# Reading replacements in a minibinder for protein roadkill

The target is protein roadkill from Anisakis simplex, or possibly one domain of it: MLEYMYCGSTVNIENIVESVLALSEKYAIKPLKEFCSNCLASKINTNNLGKTAVIAEFYSLTPLIERCARYLSDNHSSVVGSKGWQELKKHNPGLVIRLLELSK

The starting design is a 72-residue minibinder: SLEILKRTLELLIRRIMALFSMLIAVFDESEPDSEESQKLMKTLAKRIYATVDAISEVVEMIKEEEEKEENN

The two are predicted to dock like this:
């Protein structure tokens, strides 16, 4: 019931990836940026698709955007019914359009 | 020297990639929610953040060394 507060003590891989991505961007460490992009691509699921796409757009990770679009194409009904997708539509409508166009 | 600093940076980048790969491997095992797996993942996360700090320090040292050479 208080899962949000309890989950704050659990290791969150996406947060760690974002920290390492920020480092790689700050210092232009391309191999590390590519490594983080590949890690995120391997972990795409319905629950994290929206956040992953936002990260990919922010850091200009075009291959990761394409992997997000492929996931959307392969899992359309699950993705568009998810809370993460509704949040993406609300806060990042341009990215939603981009993903839908790429998913065809 | 600048050469030593750049080599150190390369090693730290390899280290953080290895630590992250181990973290993902623990997470992908059958019982990621187990007490042992969570403890290991927290240890790896702490080492990853320590390595982030080390990389930041070395890059700043490289920048300082490069500035000295430009003022030469």
């Amino acid at each position: 019931m208080l899962e949000y507060m309890y989950c704050g003590s659990t290791v969150n891989i996406e947060n760690i990836v974002e920290s390492v991505l920020a480092l790689s961007e700050k210092y232009a460490i391309k191999p590390l940026k590519e490594f983080c992009s590949n890690c995120l691509a391997s972990k795409i699921n319905t629950n994290n698709l929206g956040k992953t796409a936002v990260i990919a757009e922010f850091y200009s990770l075009t291959p990761l955007i394409e992997r997000c679009a492929r996931y959307l194409s392969d899992n359309h009904s699950s993705v568009v019914g998810s809370k993460g997708w509704q949040e993406l539509k609300k806060h990042n409508p341009g990215l939603v359009i981009r993903l839908l166009e790429l998913s065809k | 020297s600048l050469e030593i600093l750049k080599r150190t940076l390369e090693l730290l980048i390899r280290r953080i990639m290895a630590l992250f790969s181990m973290l993902i491997a623990v997470f992908d095992e059958s019982e990621p929610d187990s007490e042992e797996s969570q403890k290991l993942m927290k240890t790896l996360a702490k080492r990853i953040y320590a390595t982030v700090d080390a990389i930041s320090e070395v890059v700043e040292m490289i920048k300082e060394e490069e500035e000295k050479e430009e003022n030469n």

The site is mostly helical. The target presents nonpolar side chains such as Ile13, Ile16, Val20, Leu23, Leu32 and Phe35, along with Tyr27 and the positively charged Lys26 and Lys43. The binder meets it with two helices.

Every structure here, like every gain, loss or tie, is a computational estimate rather than a measurement. Each step is compared with the parent sequence, meaning the best design so far.

## Step 1: I24Y

Q: Is I24Y likely to improve, impair or maintain binding?

A: It likely maintains it. In the binder's first helix, Ile24 touches target Cys39, and the larger tyrosine also reaches target Ile13 and Lys43. The wider contact brings no clear benefit, so the parent sequence stands.

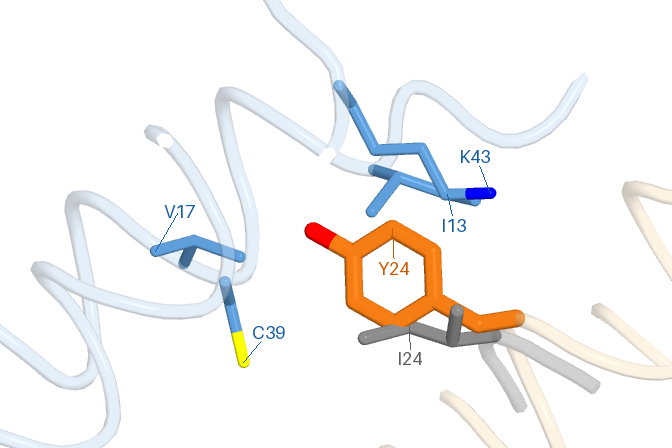
I24Y, with the old side chain in gray, the new one in orange, and target Ile13, Val17, Cys39 and Lys43 in blue. In every panel, a dashed line is a polar contact in that particular model; the description keeps to bonds found in a majority of the models.

## Step 2: M17V

Q: Does M17V improve predicted binding, or is it a liability?

A: It's a liability. Met17, in the first helix, lies against target Pro31, Leu32 and Phe35. With valine, the complex cannot be modelled confidently. A short, branched side chain may be unable to span this patch, and methionine stays.

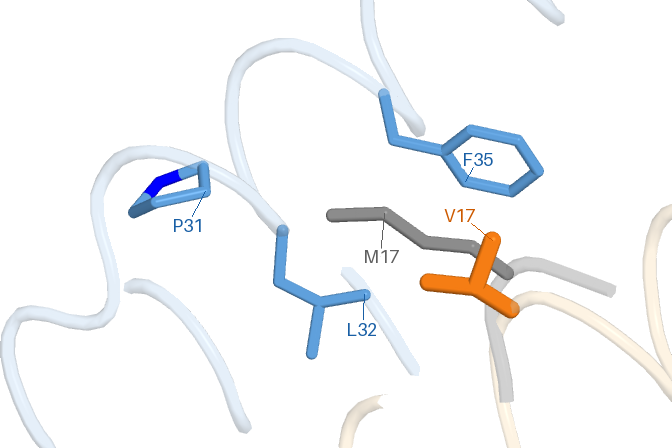
M17V beside target Pro31, Leu32 and Phe35.

## Step 3: F27Y

Q: What is your best estimate: does F27Y strengthen, weaken or preserve binding?

A: It preserves it, by this estimate. The first helix's Phe27 touches target Ile13 and Lys43, while tyrosine keeps only Ile13. The added hydroxyl seems tolerated but unhelpful, and it is not adopted.

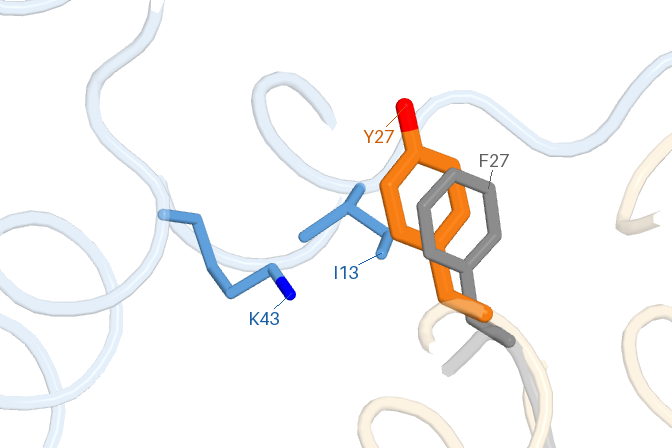
F27Y with target Ile13 and Lys43.

## Step 4: M17K

Q: What does M17K do to the computed strength of the complex?

A: It weakens it. Lysine still reaches target Phe35 but gives up methionine's contacts with Pro31 and Leu32. Taken with the valine result, this suggests that the patch needs both length and nonpolar character. Methionine remains.

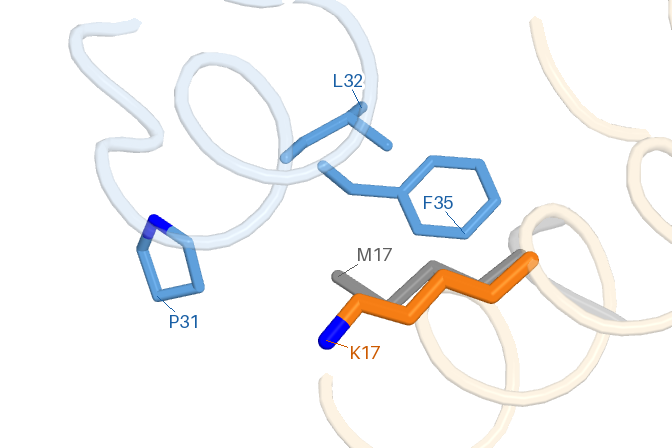
M17K near target Pro31, Leu32 and Phe35.

## Step 5: D28E

Q: Is predicted binding worse or better with D28E?

A: Neither; it is about the same. Asp28, in the first helix, forms a salt bridge with target Lys43, and so does glutamate. The pairing apparently accommodates a longer acid. The parent sequence keeps aspartate.

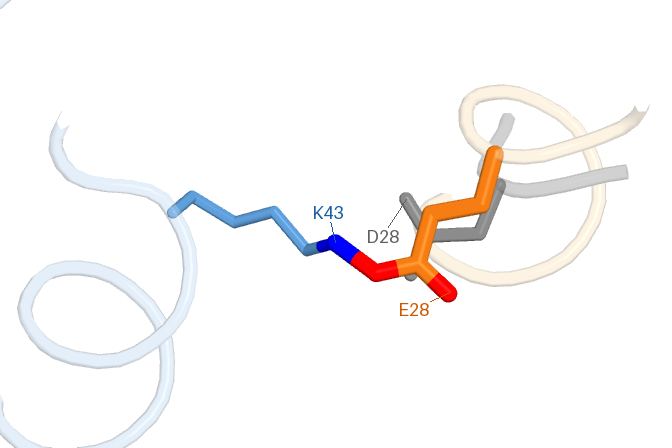
D28E opposite target Lys43.

## Step 6: S56E

Q: Would you expect S56E to improve, impair or maintain binding?

A: It likely improves it. In the second helix, Ser56 touches target Tyr27, and glutamate extends to target Leu23 as well. Elsewhere, binder Leu23 picks up target Ile13, while binder Glu60 loses its hydrogen bond to Tyr27. The longer side chain may cover this surface better, with a charge suited to nearby target Lys26. This variant becomes the parent sequence.

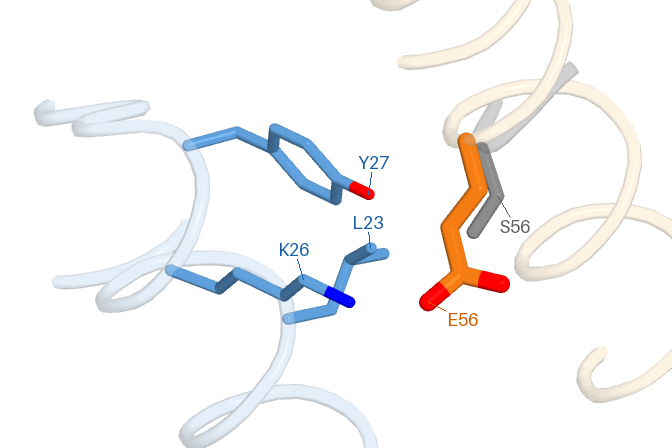
S56E alongside target Leu23, Lys26 and Tyr27.

## Step 7: L23E

Q: Is L23E a help to modelled binding, or a liability?

A: It's a serious liability. The binder's Leu23, in the first helix, rests on target Ile13, and with glutamate no reliable binding arrangement emerges. A charge is probably costly against this nonpolar surface. Leucine is retained.

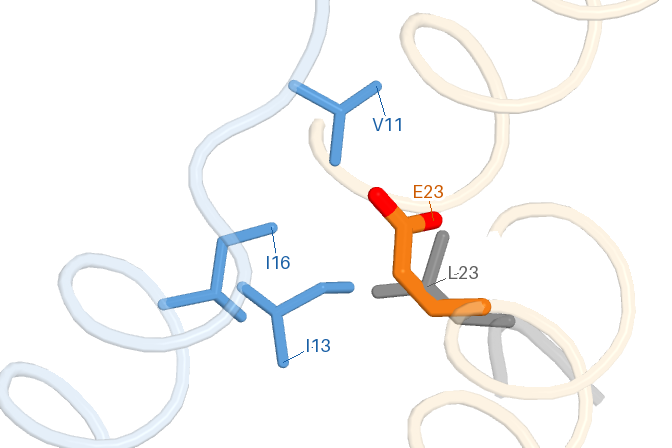
L23E near target Val11, Ile13 and Ile16.

## Step 8: F20D

Q: By your best estimate, does F20D strengthen, weaken or preserve binding?

A: It preserves it, by this estimate, but the binder docks differently. The first helix's Phe20 sits against target Ile16, Val17, Val20 and Phe35. Aspartate instead meets target Leu23 and Tyr27, hydrogen-bonding to the tyrosine and forming a salt bridge with Lys26. The tie therefore does not show that the original patch accepts a charge. The parent sequence is unchanged.

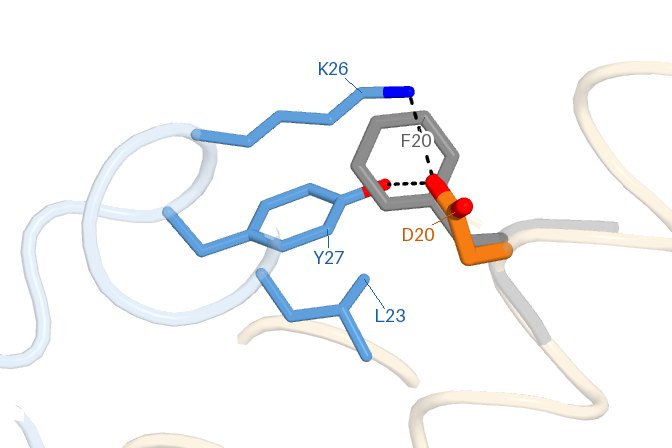
F20D with target Leu23, Lys26 and Tyr27, the old binder superimposed on the new pose.

## Step 9: K63R

Q: How does K63R affect the predicted strength of the complex?

A: It weakens it. Lys63, in the second helix, only grazes target Tyr27, whereas arginine lies against it. The closer contact does not explain the decline. Lysine stays.

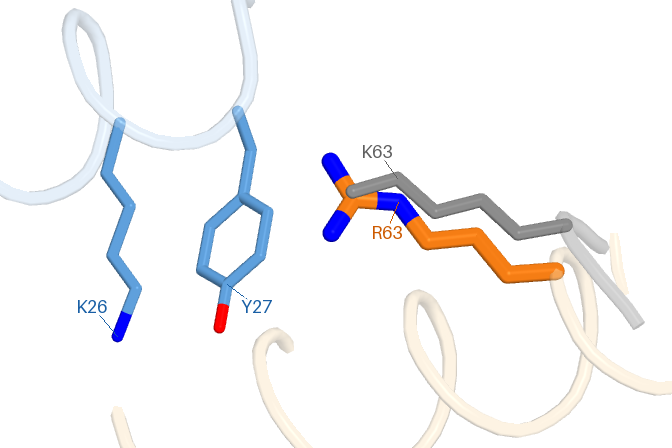
K63R beside target Lys26 and Tyr27.

## Step 10: Y49K

Q: Is computed binding worse or better with Y49K?

A: Much worse. The second helix's Tyr49 leans on target Ile16, but lysine finds no lasting partner. A flexible, charged chain probably cannot cover isoleucine as a broad ring does, so tyrosine is kept.

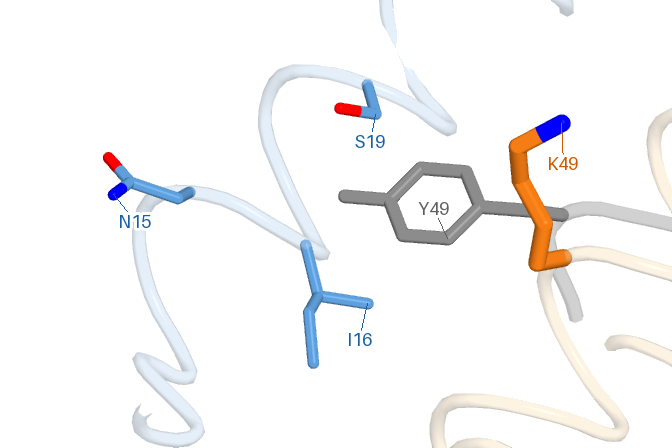
Y49K facing target Asn15, Ile16 and Ser19.

## Step 11: I24Y

Q: With Glu56 in place, is I24Y likely to improve, impair or maintain binding?

A: It likely improves it. As in step 1, tyrosine adds target Ile13 and Lys43 to isoleucine's contact with Cys39. Binder Gln38 also gains target Thr10, while binder Ile16 and Met17 lose target Leu32. Since the ring has the same partners as before, its value may depend on the surrounding sequence. The parent sequence is now S56E/I24Y.

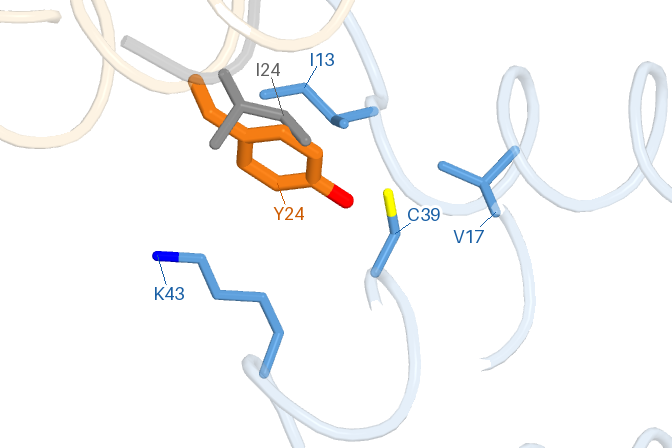
I24Y among target Ile13, Val17, Cys39 and Lys43.

## Step 12: D28G

Q: Does D28G improve expected binding, or is it a liability?

A: It's a major liability. The salt bridge to target Lys43 disappears, glycine makes no stable contact, and binder Gln38 leaves target Thr10. Losing the charge is a likely cause, though glycine can also loosen a helix. Aspartate remains.

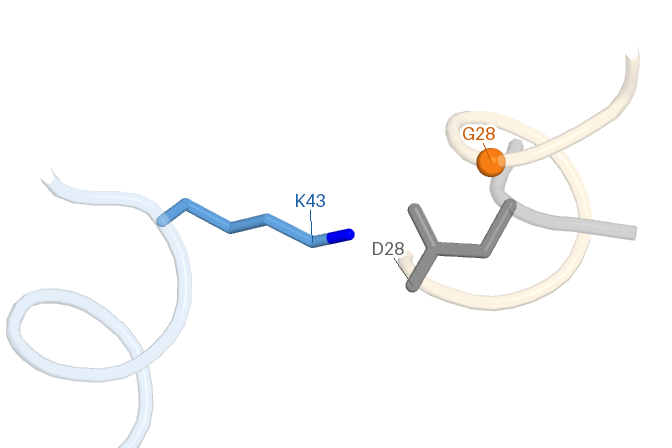
D28G across from target Lys43.

## Step 13: D28Q

Q: Would you estimate that D28Q strengthens, weakens or preserves binding?

A: It weakens it greatly, by this estimate. Glutamine merely brushes target Lys43, with no salt bridge. Glutamate is nearly the same shape and was tolerated in an earlier parent sequence, so negative charge appears to be what matters. The replacement is dropped.

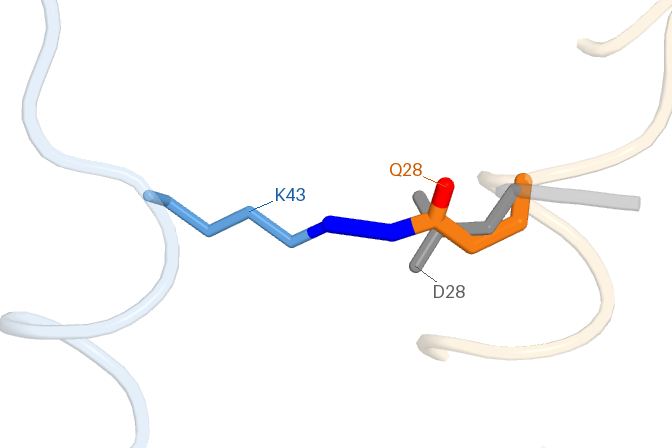
D28Q next to target Lys43.

## Step 14: Y49R

Q: What does Y49R do to the modelled strength of the complex?

A: It weakens it sharply. Arginine hardly reaches target Ile16, tyrosine's partner, and binder Gln38 and Lys42 lose target Thr10 and Val11, respectively. As with lysine, a long, positive side chain seems a poor substitute for the ring. Tyr49 stays.

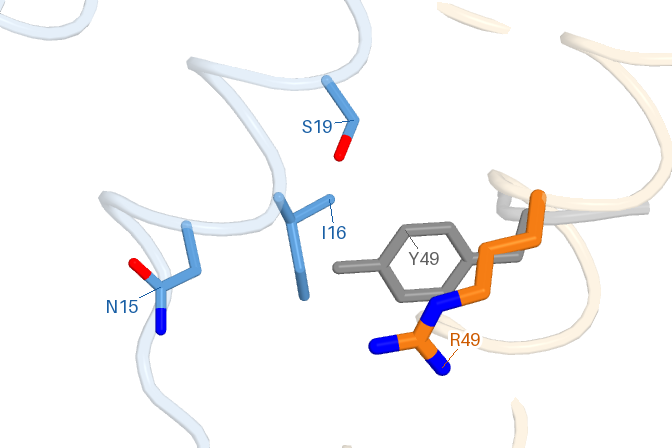
Y49R near target Asn15, Ile16 and Ser19.

## Step 15: Q38G

Q: Is predicted binding worse or better with Q38G?

A: Worse. Gln38, in the second helix, touches Thr10 in a target loop, while glycine only skims target Tyr4 and Tyr6. Binder Lys42 loses target Val11, although binder Lys39 gains Tyr6 and binder Ile16 and Met17 regain Leu32. Glycine's flexibility may unsettle this stretch of helix. Glutamine is retained.

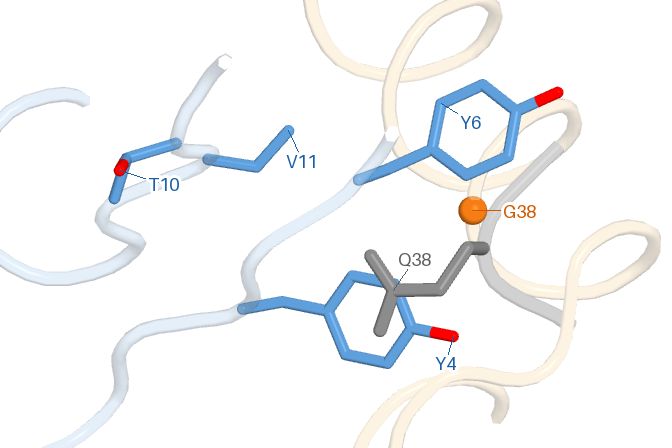
Q38G with target Tyr4, Tyr6, Thr10 and Val11.

## Step 16: F20I

Q: Is F20I likely to improve, impair or maintain binding?

A: It likely improves it. Isoleucine keeps phenylalanine's contacts with target Val20 and Phe35 but gives up Ile16 and Val17. Meanwhile, binder Ile16 and Met17 recover target Leu32, and binder Leu23 gains target Ile16. A smaller nonpolar residue may let its neighbors settle closer. The replacement joins the parent sequence.

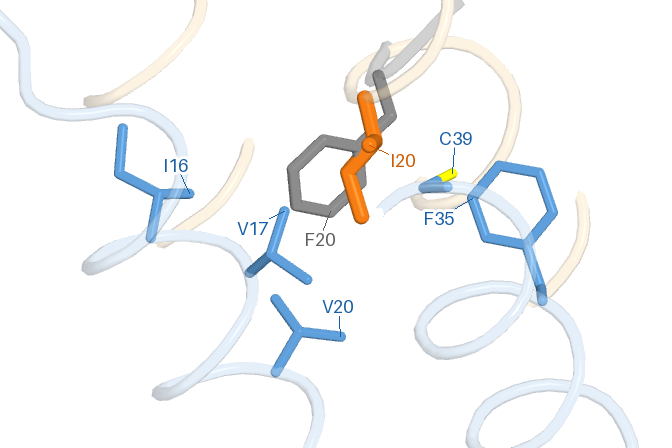
F20I amid target Ile16, Val17, Val20, Phe35 and Cys39.

## Step 17: K42Q

Q: Does K42Q help computed binding, or is it a liability?

A: Neither; it's neutral. Lysine and glutamine at this second-helix position both rest on target Val11, which suggests that the contact uses the side chain's carbon atoms and needs no charge. Lysine stays.

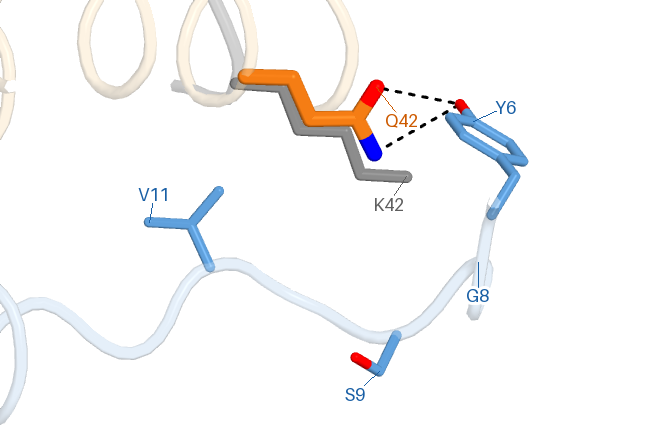
K42Q by target Tyr6, Gly8, Ser9 and Val11.

## Step 18: K6R

Q: What is your estimate for K6R: is binding strengthened, weakened or preserved?

A: Preserved, by this estimate. Early in the first helix, neither lysine nor arginine makes a consistent target contact, so exchanging these positive residues probably leaves the interface alone. The parent sequence stands.

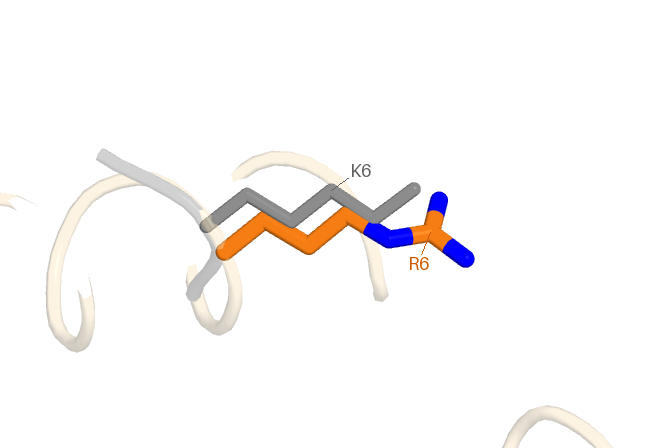
K6R, with no target residue near enough to be drawn.

## Step 19: Q38N

Q: What does Q38N do to the predicted strength of the complex?

A: Nothing notable. The shorter asparagine loses glutamine's contact with target Thr10, while binder Met41 gains target Ile13. The Thr10 contact thus looks dispensable, and its loss alone is unlikely to explain the glycine result. Glutamine remains.

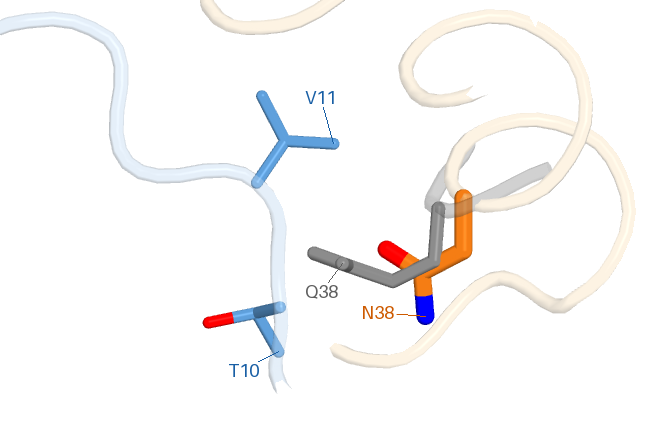
Q38N beside target Thr10 and Val11.

## The resulting design

The best design carries F20I/I24Y/S56E: SLEILKRTLELLIRRIMALISMLYAVFDESEPDSEESQKLMKTLAKRIYATVDAIEEVVEMIKEEEEKEENN

It is predicted to bind far better than the starting design, and its interface is modelled with confidence. In this complex, binder Glu56 also forms a salt bridge with target Lys26.

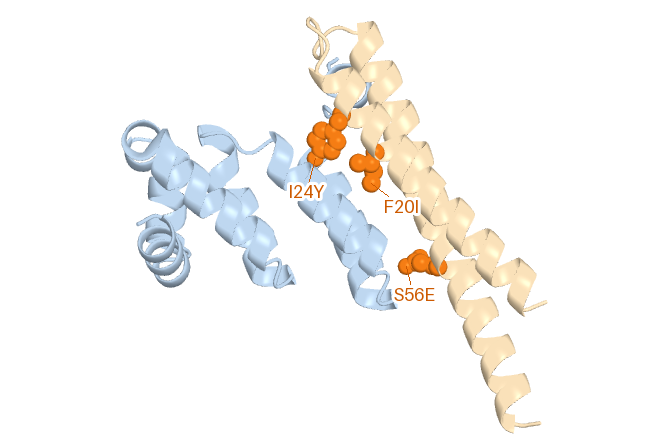
The whole final complex, with the target in pale blue, the binder in pale orange and the side chains that differ from the start as orange spheres.

## What this target wants

On the binder's first helix, the predictions favor a nonpolar face: long Met17 against target Pro31, Leu32 and Phe35, compact Ile20 against target Val20 and Phe35, and Leu23 against target Ile13 and Ile16. Position 28 needs an acid to pair with target Lys43.

On the second helix, they favor the ring of Tyr49 over target Ile16, and Glu56 beside target Leu23, Lys26 and Tyr27. With Glu56 present, they also prefer tyrosine at binder position 24. Positions 6, 27 and 42 tolerate the conservative replacements tried.

The predictions argue against valine or lysine at binder position 17, glutamate at 23, an uncharged residue at 28, glycine at 38, a positive residue at 49 and arginine at 63.